Student: The target is a DUF7674 domain-containing protein from an Acidobacteriota bacterium: MRGAARLKLDENQMITQSQVMPLLLDACPGFQPVWQEHLAWWKGEEPGAFNDAAEFARYLVESYERGETHEFTAAFAAVEKTLIEGDEEARGLVTIGVIEALQTVASHSCGAHVFIQWPGPTSRVAWAQIEKLWQGKRSLMDVIRSERHHLERKIP

The starting binder is a nanobody, numbered sequentially rather than by an antibody scheme: QVQLQESGGGLVQAGGSLRLSCAASGTDFSLLSNGWYRQAPGKEREFVAAIFPFGFTNYADSVKGRFTISRDNAKNTVYLQMNSLKPEDTAVYYCAVGIQSLEGVSAYDYWGQGTQVTVSS

Predicted complex (target, then binder):
Amino acid sequence: MRGAARLKLDENQMITQSQVMPLLLDACPGFQPVWQEHLAWWKGEEPGAFNDAAEFARYLVESYERGETHEFTAAFAAVEKTLIEGDEEARGLVTIGVIEALQTVASHSCGAHVFIQWPGPTSRVAWAQIEKLWQGKRSLMDVIRSERHHLERKIP
Amino acid sequence: QVQLQESGGGLVQAGGSLRLSCAASGTDFSLLSNGWYRQAPGKEREFVAAIFPFGFTNYADSVKGRFTISRDNAKNTVYLQMNSLKPEDTAVYYCAVGIQSLEGVSAYDYWGQGTQVTVSS
């Protein structure tokens, strides 16, 4: 029993989904005002953990674009820790909610490739898996983009 | 063109079970985020469950432990197994799919037409 707890972490000691955002906020004090604006936008309703994580991903991209990367080592260390020590819901949140979202947001501006230097070893494996996912999503992304262009052309 | 078709709804006694299906055409479900939402008369559409790429799942607190979302990639179909049904579960259930893994009705790009679930006391 003790060996299993040390190998897998006791359920009482695993990072839960609700603990992820506090860890990211601790890693990135600069995110705090953006976080407060995000909560205010939702007018006291719960945004949802994945919507919260997407706001963090946008924060990282915007910080990079301003040349402000001093928090990134701590940010990706928190992501890596969650992949290692998290329960299934927490691991899903950082894999899909943070890493996938980061690739999505960055693809519209600086490109996801700029972030490859910060992810730890476990995060790099997840990063590569999601890159393969985007290859399969490309045709659907093109359809959505084309429909958006059609609407924009109708509004001169 | 992505199209979603829900099935498996119906009338069931409280404590019973139903399995909803959402079959997709025009896309590969394994690449996307799939959600189930429900809407009871006079209420807003509410989140029930989601399955994400790599099999990660999320559930509304009101259904956790009673409902299970799963995906059969070979059939390009997502399922919602609903056990221990209560009258409060009575609603039209909608399947939705989104290319981005976000939450809320606005997060989904395509929706099915819905299937009615009625739980009698």
């Amino acid at each position: 029993m003790r060996g299993a707890a040390r190998l897998k972490l006791d359920e009482n000691q695993m990072i839960t989904q609700s603990q992820v955002m506090p860890l990211l906020l601790d890693a990135c004090p600069g995110f705090q005002p953006v976080w407060q604006e995000h909560l205010a936008w939702w007018k006291g309703e719960e945004p949802g953990a994945f919507n919260d994580a997407a706001e963090f991903a946008r924060y990282l991209v915007e910080s990079y674009e301003r040349g402000e990367t001093h928090e990134f080592t701590a940010a990706f260390a928190a992501v890596e820790k969650t992949l290692i020590e998290g329960d299934e819901e927490a691991r899903g949140l950082v894999t899909i909610g943070v890493i996938e979202a980061l690739q999505t947001v960055a693809s519209h501006s600086c490109g996801a490739h700029v972030f490859i230097q910060w992810p730890g070893p476990t995060s790099r494996v997840a990063w590569a898996q999601i890159e393969k996912l985007w290859q399969g999503k490309r045709s659907l992304m093109d359809v959505i983009r084309s429909e958006r262009h059609h609407l924009e052309r109708k509004i001169p | 063109q992505v199209q979603l078709q829900e099935s498996g709804g119906g009338l069931v006694q409280a404590g019973g079970s139903l399995r909803l299906s959402c079959a997709a055409s025009g896309t590969d479900f394994s690449l996307l985020s799939n959600g189930w939402y429900r809407q009871a008369p006079g209420k807003e559409r509410e989140f029930v469950a989601a399955i994400f790429p790599f099999g990660f799942t999320n559930y509304a607190d009101s259904v956790k432990g009673r409902f299970t979302i799963s995906r059969d990639n070979a059939k390009n179909t997502v399922y919602l197994q609903m056990n221990s049904l209560k009258p409060e579960d009575t609603a039209v259930y909608y399947c939705a799919v989104g290319i981005q893994s976000l939450e809320g009705v606005s997060a989904y790009d395509y929706w099915g037409q819905g299937t009615q679930v009625t739980v009698s006391s």

Where do they meet?

Tutor: At a mostly helical site. The binder's CDR2 covers target F50 and I96, CDR1 lies by L133 and L140, and CDR3 reaches from G48 to I144. Every structure and outcome here is computed, and no binder has been made or tested. Each step changes the best design so far, the parent.

Student: What does G104R do? This CDR3 glycine has no steady target contact.

Tutor: Predicted affinity increases, so the change is kept. The arginine sits near target R58, a like charge, so contacts don't explain the gain.

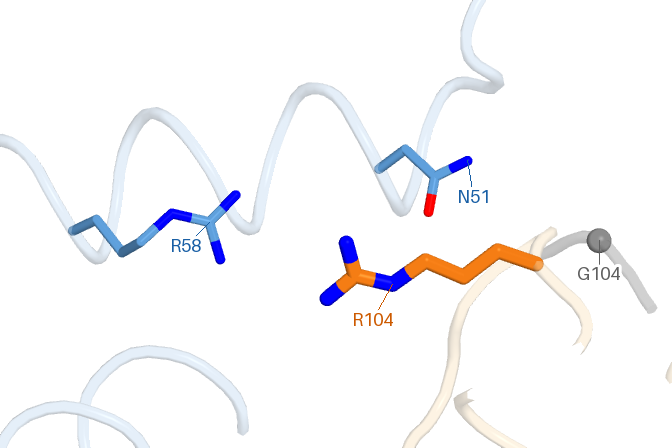
G104R near target N51 and R58, with the old side chain gray, the new one orange and target residues blue. Dashes in these pictures mark polar contacts in a single prediction; a bond that most other predictions lack is treated as absent in the text.

Student: And F54N with N58R, in CDR2? Binder F54 rests against target I96, Q129 and I130, and N58 against F50.

Tutor: The modelled interaction gets much weaker, with no reliable placement of the binder. Lost hydrophobic surface or the bulky new charge could be responsible.

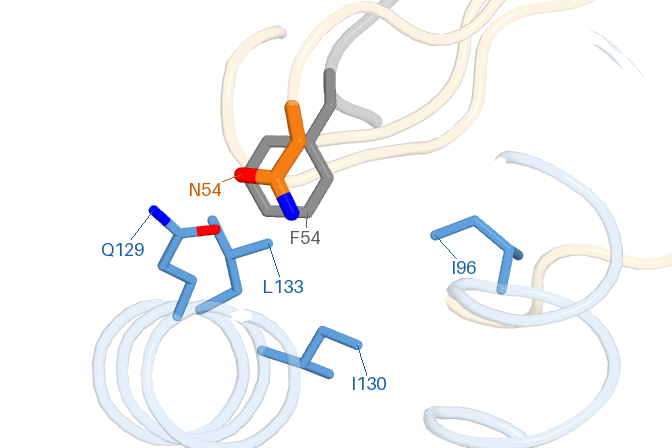
F54N with target I96, Q129, I130 and L133.

Student: What about L32F, F52Y and E103P? Binder L32 touches target L140, and F52 touches F50 and I96. E103 lies against G48 and F50 and hydrogen-bonds to the backbone of A49, F50 and N51.

Tutor: The predicted effect is strongly negative, and the binder shifts. F32 adds target K137 and M141 and Y52 keeps its partners, but P103 has no steady contact. Proline lacks both a carboxylate and a backbone NH, making it a likely culprit, though it isn't isolated.

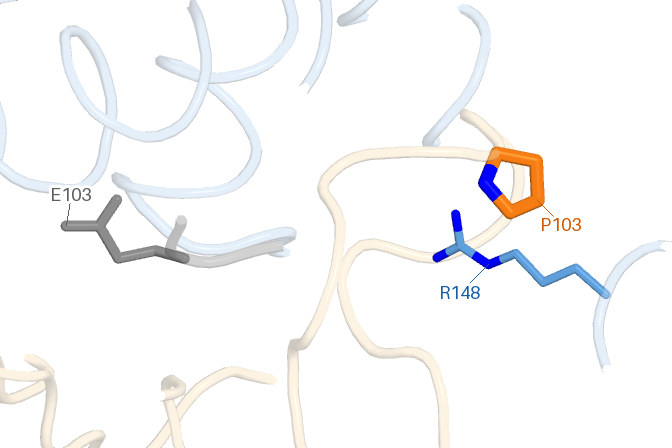
E103P, with the old binder laid onto the new pose and target R148 drawn.

Student: Next come F54L, R104K and D109Q. Binder F54 meets target I96, Q129 and I130, R104 is near R58, and D109 touches I144 and forms a salt bridge with R148.

Tutor: This design is superior by the score, and all three carry forward. L54 only grazes target T95, Q129 and I130, K104 stays near R58, and Q109 keeps I144 without the salt bridge. The contacts offer no clear reason, and no single change can take credit.

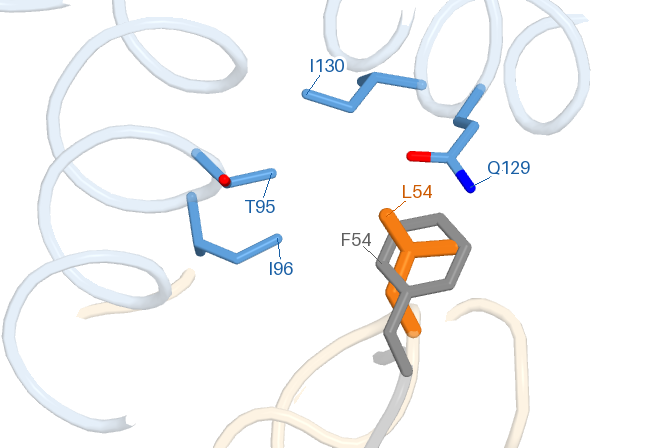
F54L with target T95, I96, Q129 and I130.

Student: How does F52M fare? The ring sits against target F50 and I96.

Tutor: Predicted affinity decreases, so the parent stays. Methionine reaches both residues, but a flexible chain probably fits them less snugly than a flat ring.

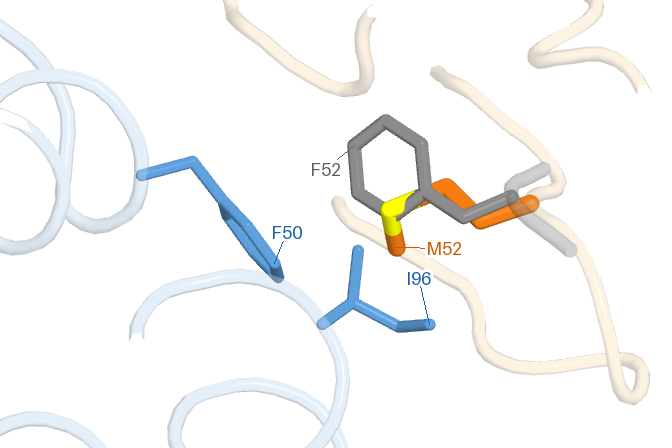
F52M with target F50 and I96.

Student: And F52I with L102Y? Both old residues touch target F50, and F52 also touches I96.

Tutor: That pair is far inferior by the score. The new residues keep those partners and binder T57 gains hydrogen bonds to target E88, but binder F56 loses I96 and N58 loses F50. Either change might unsettle CDR2's packing.

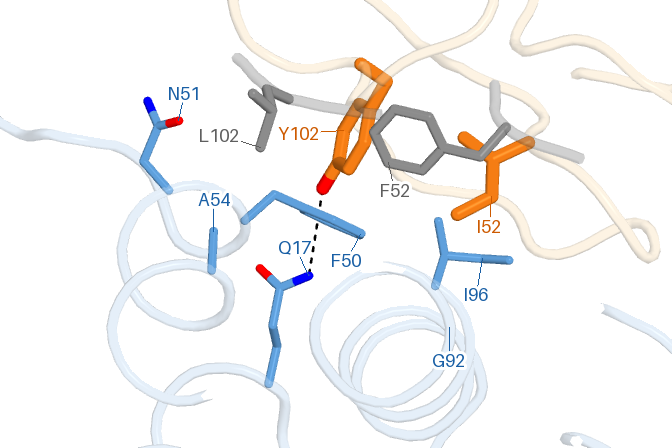
F52I and L102Y with nearby target residues, including F50, N51 and I96.

Student: What of N58L? The asparagine touches target F50 and hydrogen-bonds to Q17.

Tutor: The modelled interaction gets weaker. Leucine keeps F50 but cannot make the hydrogen bond, which suggests a polar amide suits this spot.

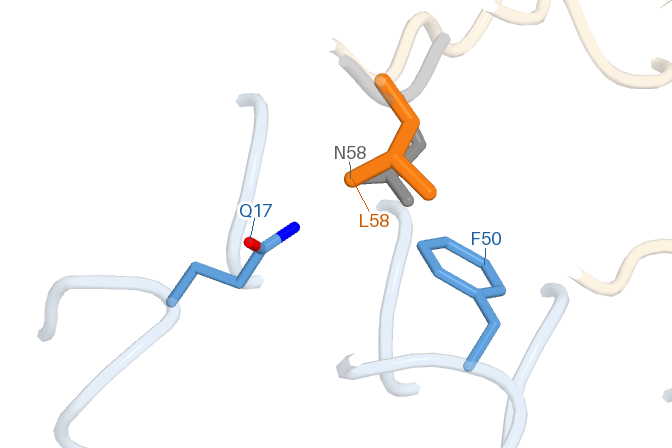
N58L with target Q17 and F50.

Student: And L54A? The leucine only brushes target T95, Q129 and I130.

Tutor: Predicted affinity decreases sharply, and the complex can't be modelled with confidence. Those light contacts hardly explain it, though the leucine may fill space or support the loop in ways a methyl group cannot.

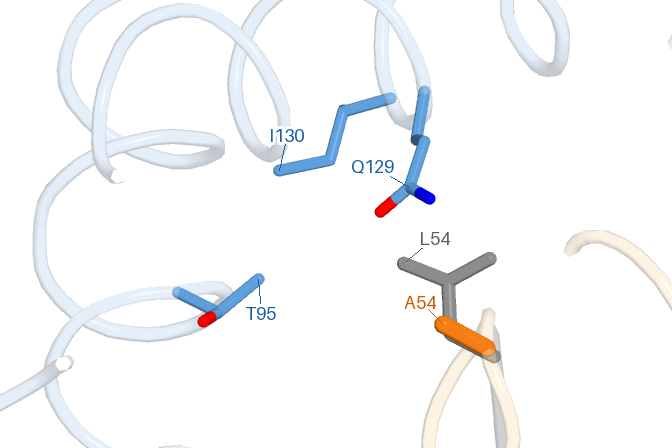
L54A with target T95, Q129 and I130.

Student: What about F29I with F52Y? Binder F29, in CDR1, has no steady contact, while F52 lies on target F50 and I96.

Tutor: The predicted effect is positive, and this becomes the parent. I29 makes no steady contact either, and Y52 keeps an aromatic ring on the same partners. Binder I99 and Y110 pick up target L140, perhaps through a subtle settling of the loops. Either change could be behind it.

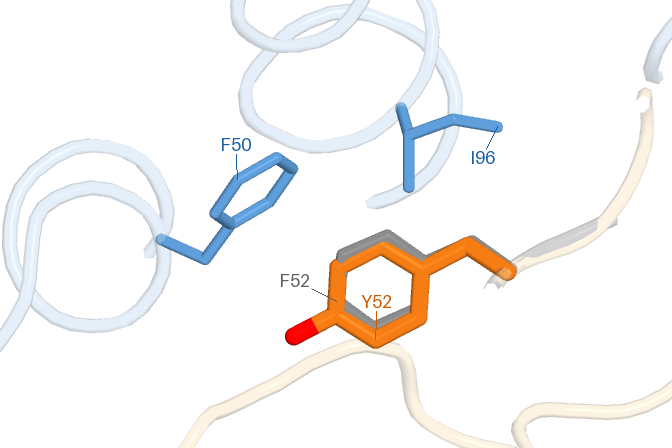
F52Y with target F50 and I96.

Student: Now Y52V, L54A and Y110F? Binder Y52 covers target F50 and I96, L54 grazes T95 and Q129, and Y110, in CDR3, touches L140.

Tutor: The design is far inferior by the score, with no dependable binding position. L54A alone was already damaging in the predictions, so this says little about Y110F.

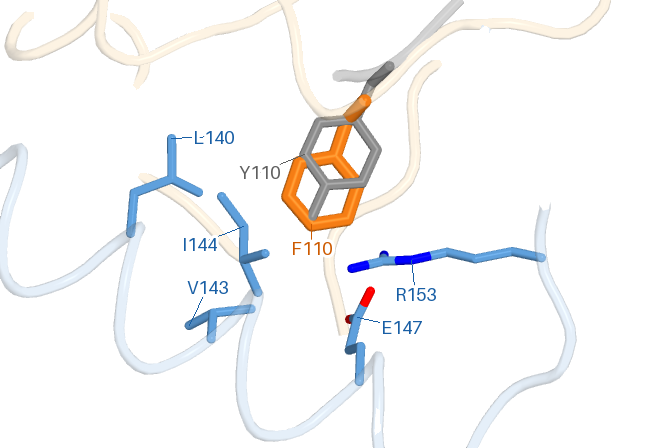
Y110F with nearby target residues, including L140, V143 and I144.

Student: What does F56S do? This CDR2 ring lies against target G92, T95 and I96.

Tutor: The modelled interaction gets far weaker, and the binder's placement becomes uncertain. A glycine leaves room on a helix for a ring to lie close, and small, polar serine probably cannot cover that surface.

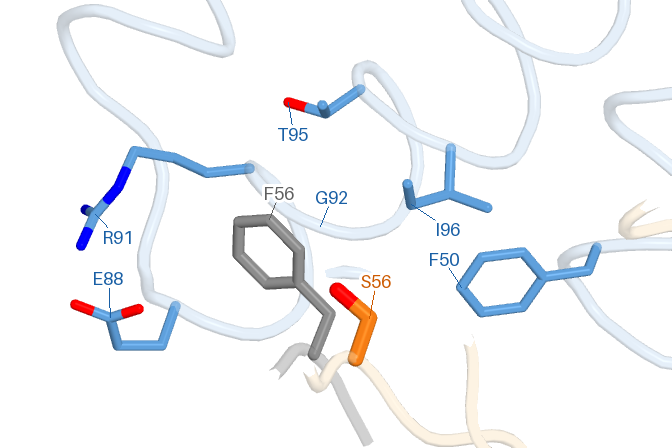
F56S with nearby target residues, including G92, T95 and I96.

Student: And N58T? In this parent, the asparagine touches target F50.

Tutor: Predicted affinity decreases steeply, and no trustworthy complex emerges. Threonine is polar too, so asparagine's particular shape and amide seem to matter.

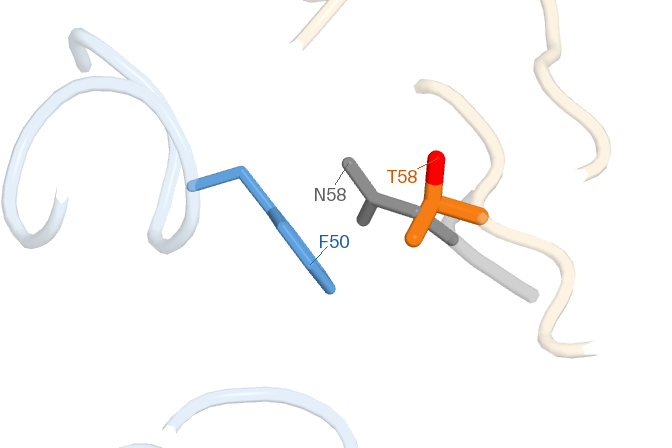
N58T with target F50.

Student: How about Y110L, where the tyrosine rests on target L140?

Tutor: The predicted effect is strongly negative. Leucine touches I144 instead. Binder K104 gains target W42, E46 and P47, but S101 loses its hydrogen bond to target E100, and E103 loses contacts with N51. The tyrosine may help hold all of CDR3 in position.

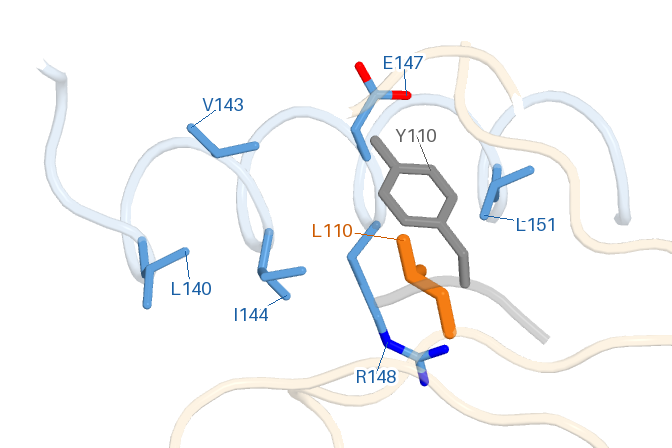
Y110L with nearby target residues, including L140, I144 and E147.

Student: What if I29F, L54F and K104G restore three starting residues? Binder I29 has no steady contact, L54 skims target T95 and Q129, and K104 now touches N51, with a backbone hydrogen bond.

Tutor: The modelled interaction gets much weaker. F29 makes no steady contact, and F54 regains target I96 and I130. G104 loses N51, and binder E103's hold on N51 loosens too. A floppy glycine may destabilize that stretch, though the three changes aren't separated.

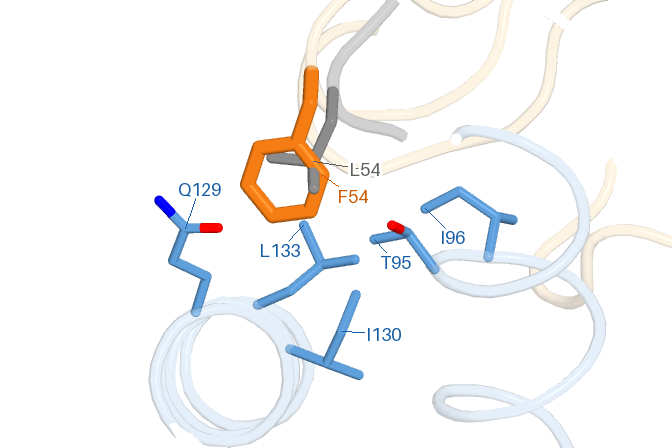
L54F with nearby target residues, including I96, Q129 and I130.

Student: And Y52V alone, at the ring covering target F50 and I96?

Tutor: By the score, it is far inferior. Valine keeps I96 but loses F50, while binder F56 loses I96 and E103 loses contacts with N51. The ring probably bridges the two target residues and steadies its neighbours.

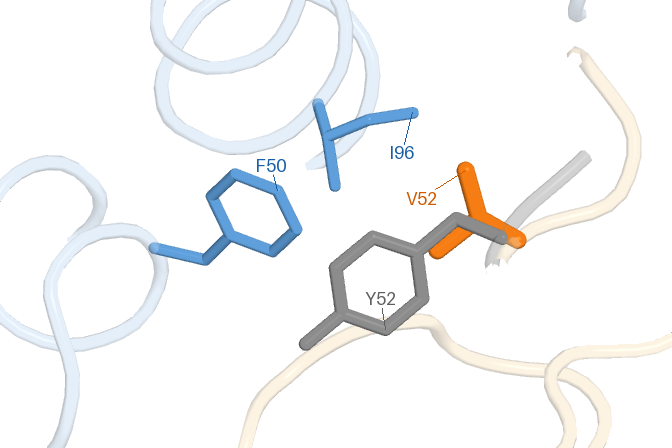
Y52V with target F50 and I96.

Student: What about Y52F with Y110R? Binder Y52 touches target F50 and I96, and Y110 touches L140.

Tutor: Predicted affinity decreases greatly. F52 keeps both partners. R110 trades L140 for I144 and a salt bridge with E147, and binder E103 again loses contacts with N51. The resemblance to Y110L points toward position 110, though the lost hydroxyl at 52 may contribute.

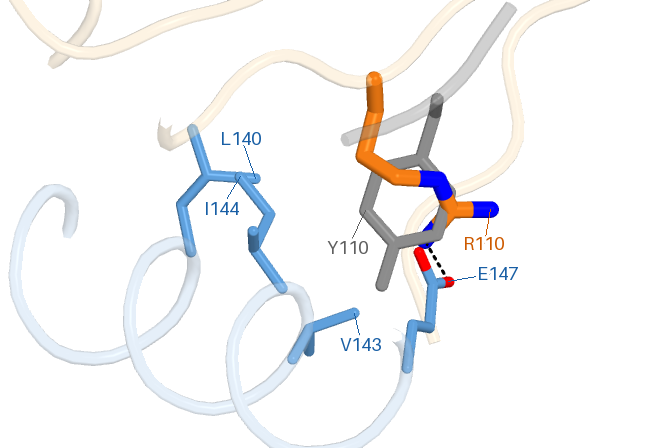
Y110R with target L140, V143, I144 and E147.

Student: Which design is best overall?

Tutor: The one carrying F29I, F52Y, F54L, G104K and D109Q. Its modelled interaction is far stronger than the starting binder's, and its interface is predicted with confidence.

Its sequence is: QVQLQESGGGLVQAGGSLRLSCAASGTDISLLSNGWYRQAPGKEREFVAAIYPLGFTNYADSVKGRFTISRDNAKNTVYLQMNSLKPEDTAVYYCAVGIQSLEKVSAYQYWGQGTQVTVSS

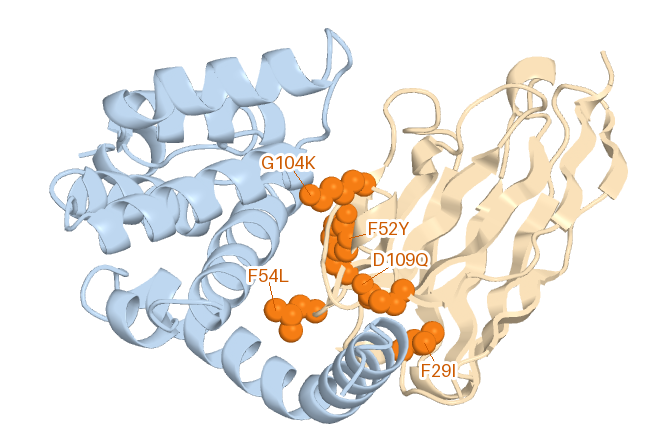
The final complex, with the target pale blue, the binder pale orange and side chains that differ from the start as orange spheres.

Student: So what does this target want from a binder?

Tutor: The predictions favor aromatic rings at binder position 52, across target F50 and I96, at 56, over G92 and T95, and at 110, against L140. They favor leucine over alanine at 54, and asparagine at 58. In CDR3, the best design has E103 bonding to the target backbone from A49 to N51, a long side chain at 104 beside N51, and S101 bonding to target E100. Binder L31, L32, P53 and I99 add hydrophobic contact from target L133 to M141, though their individual importance is unknown.

The predictions argue against replacing those rings with non-aromatic side chains, or loosening CDR3's hold on target N51. A new salt bridge or hydrogen bond elsewhere does not rescue the designs that do so.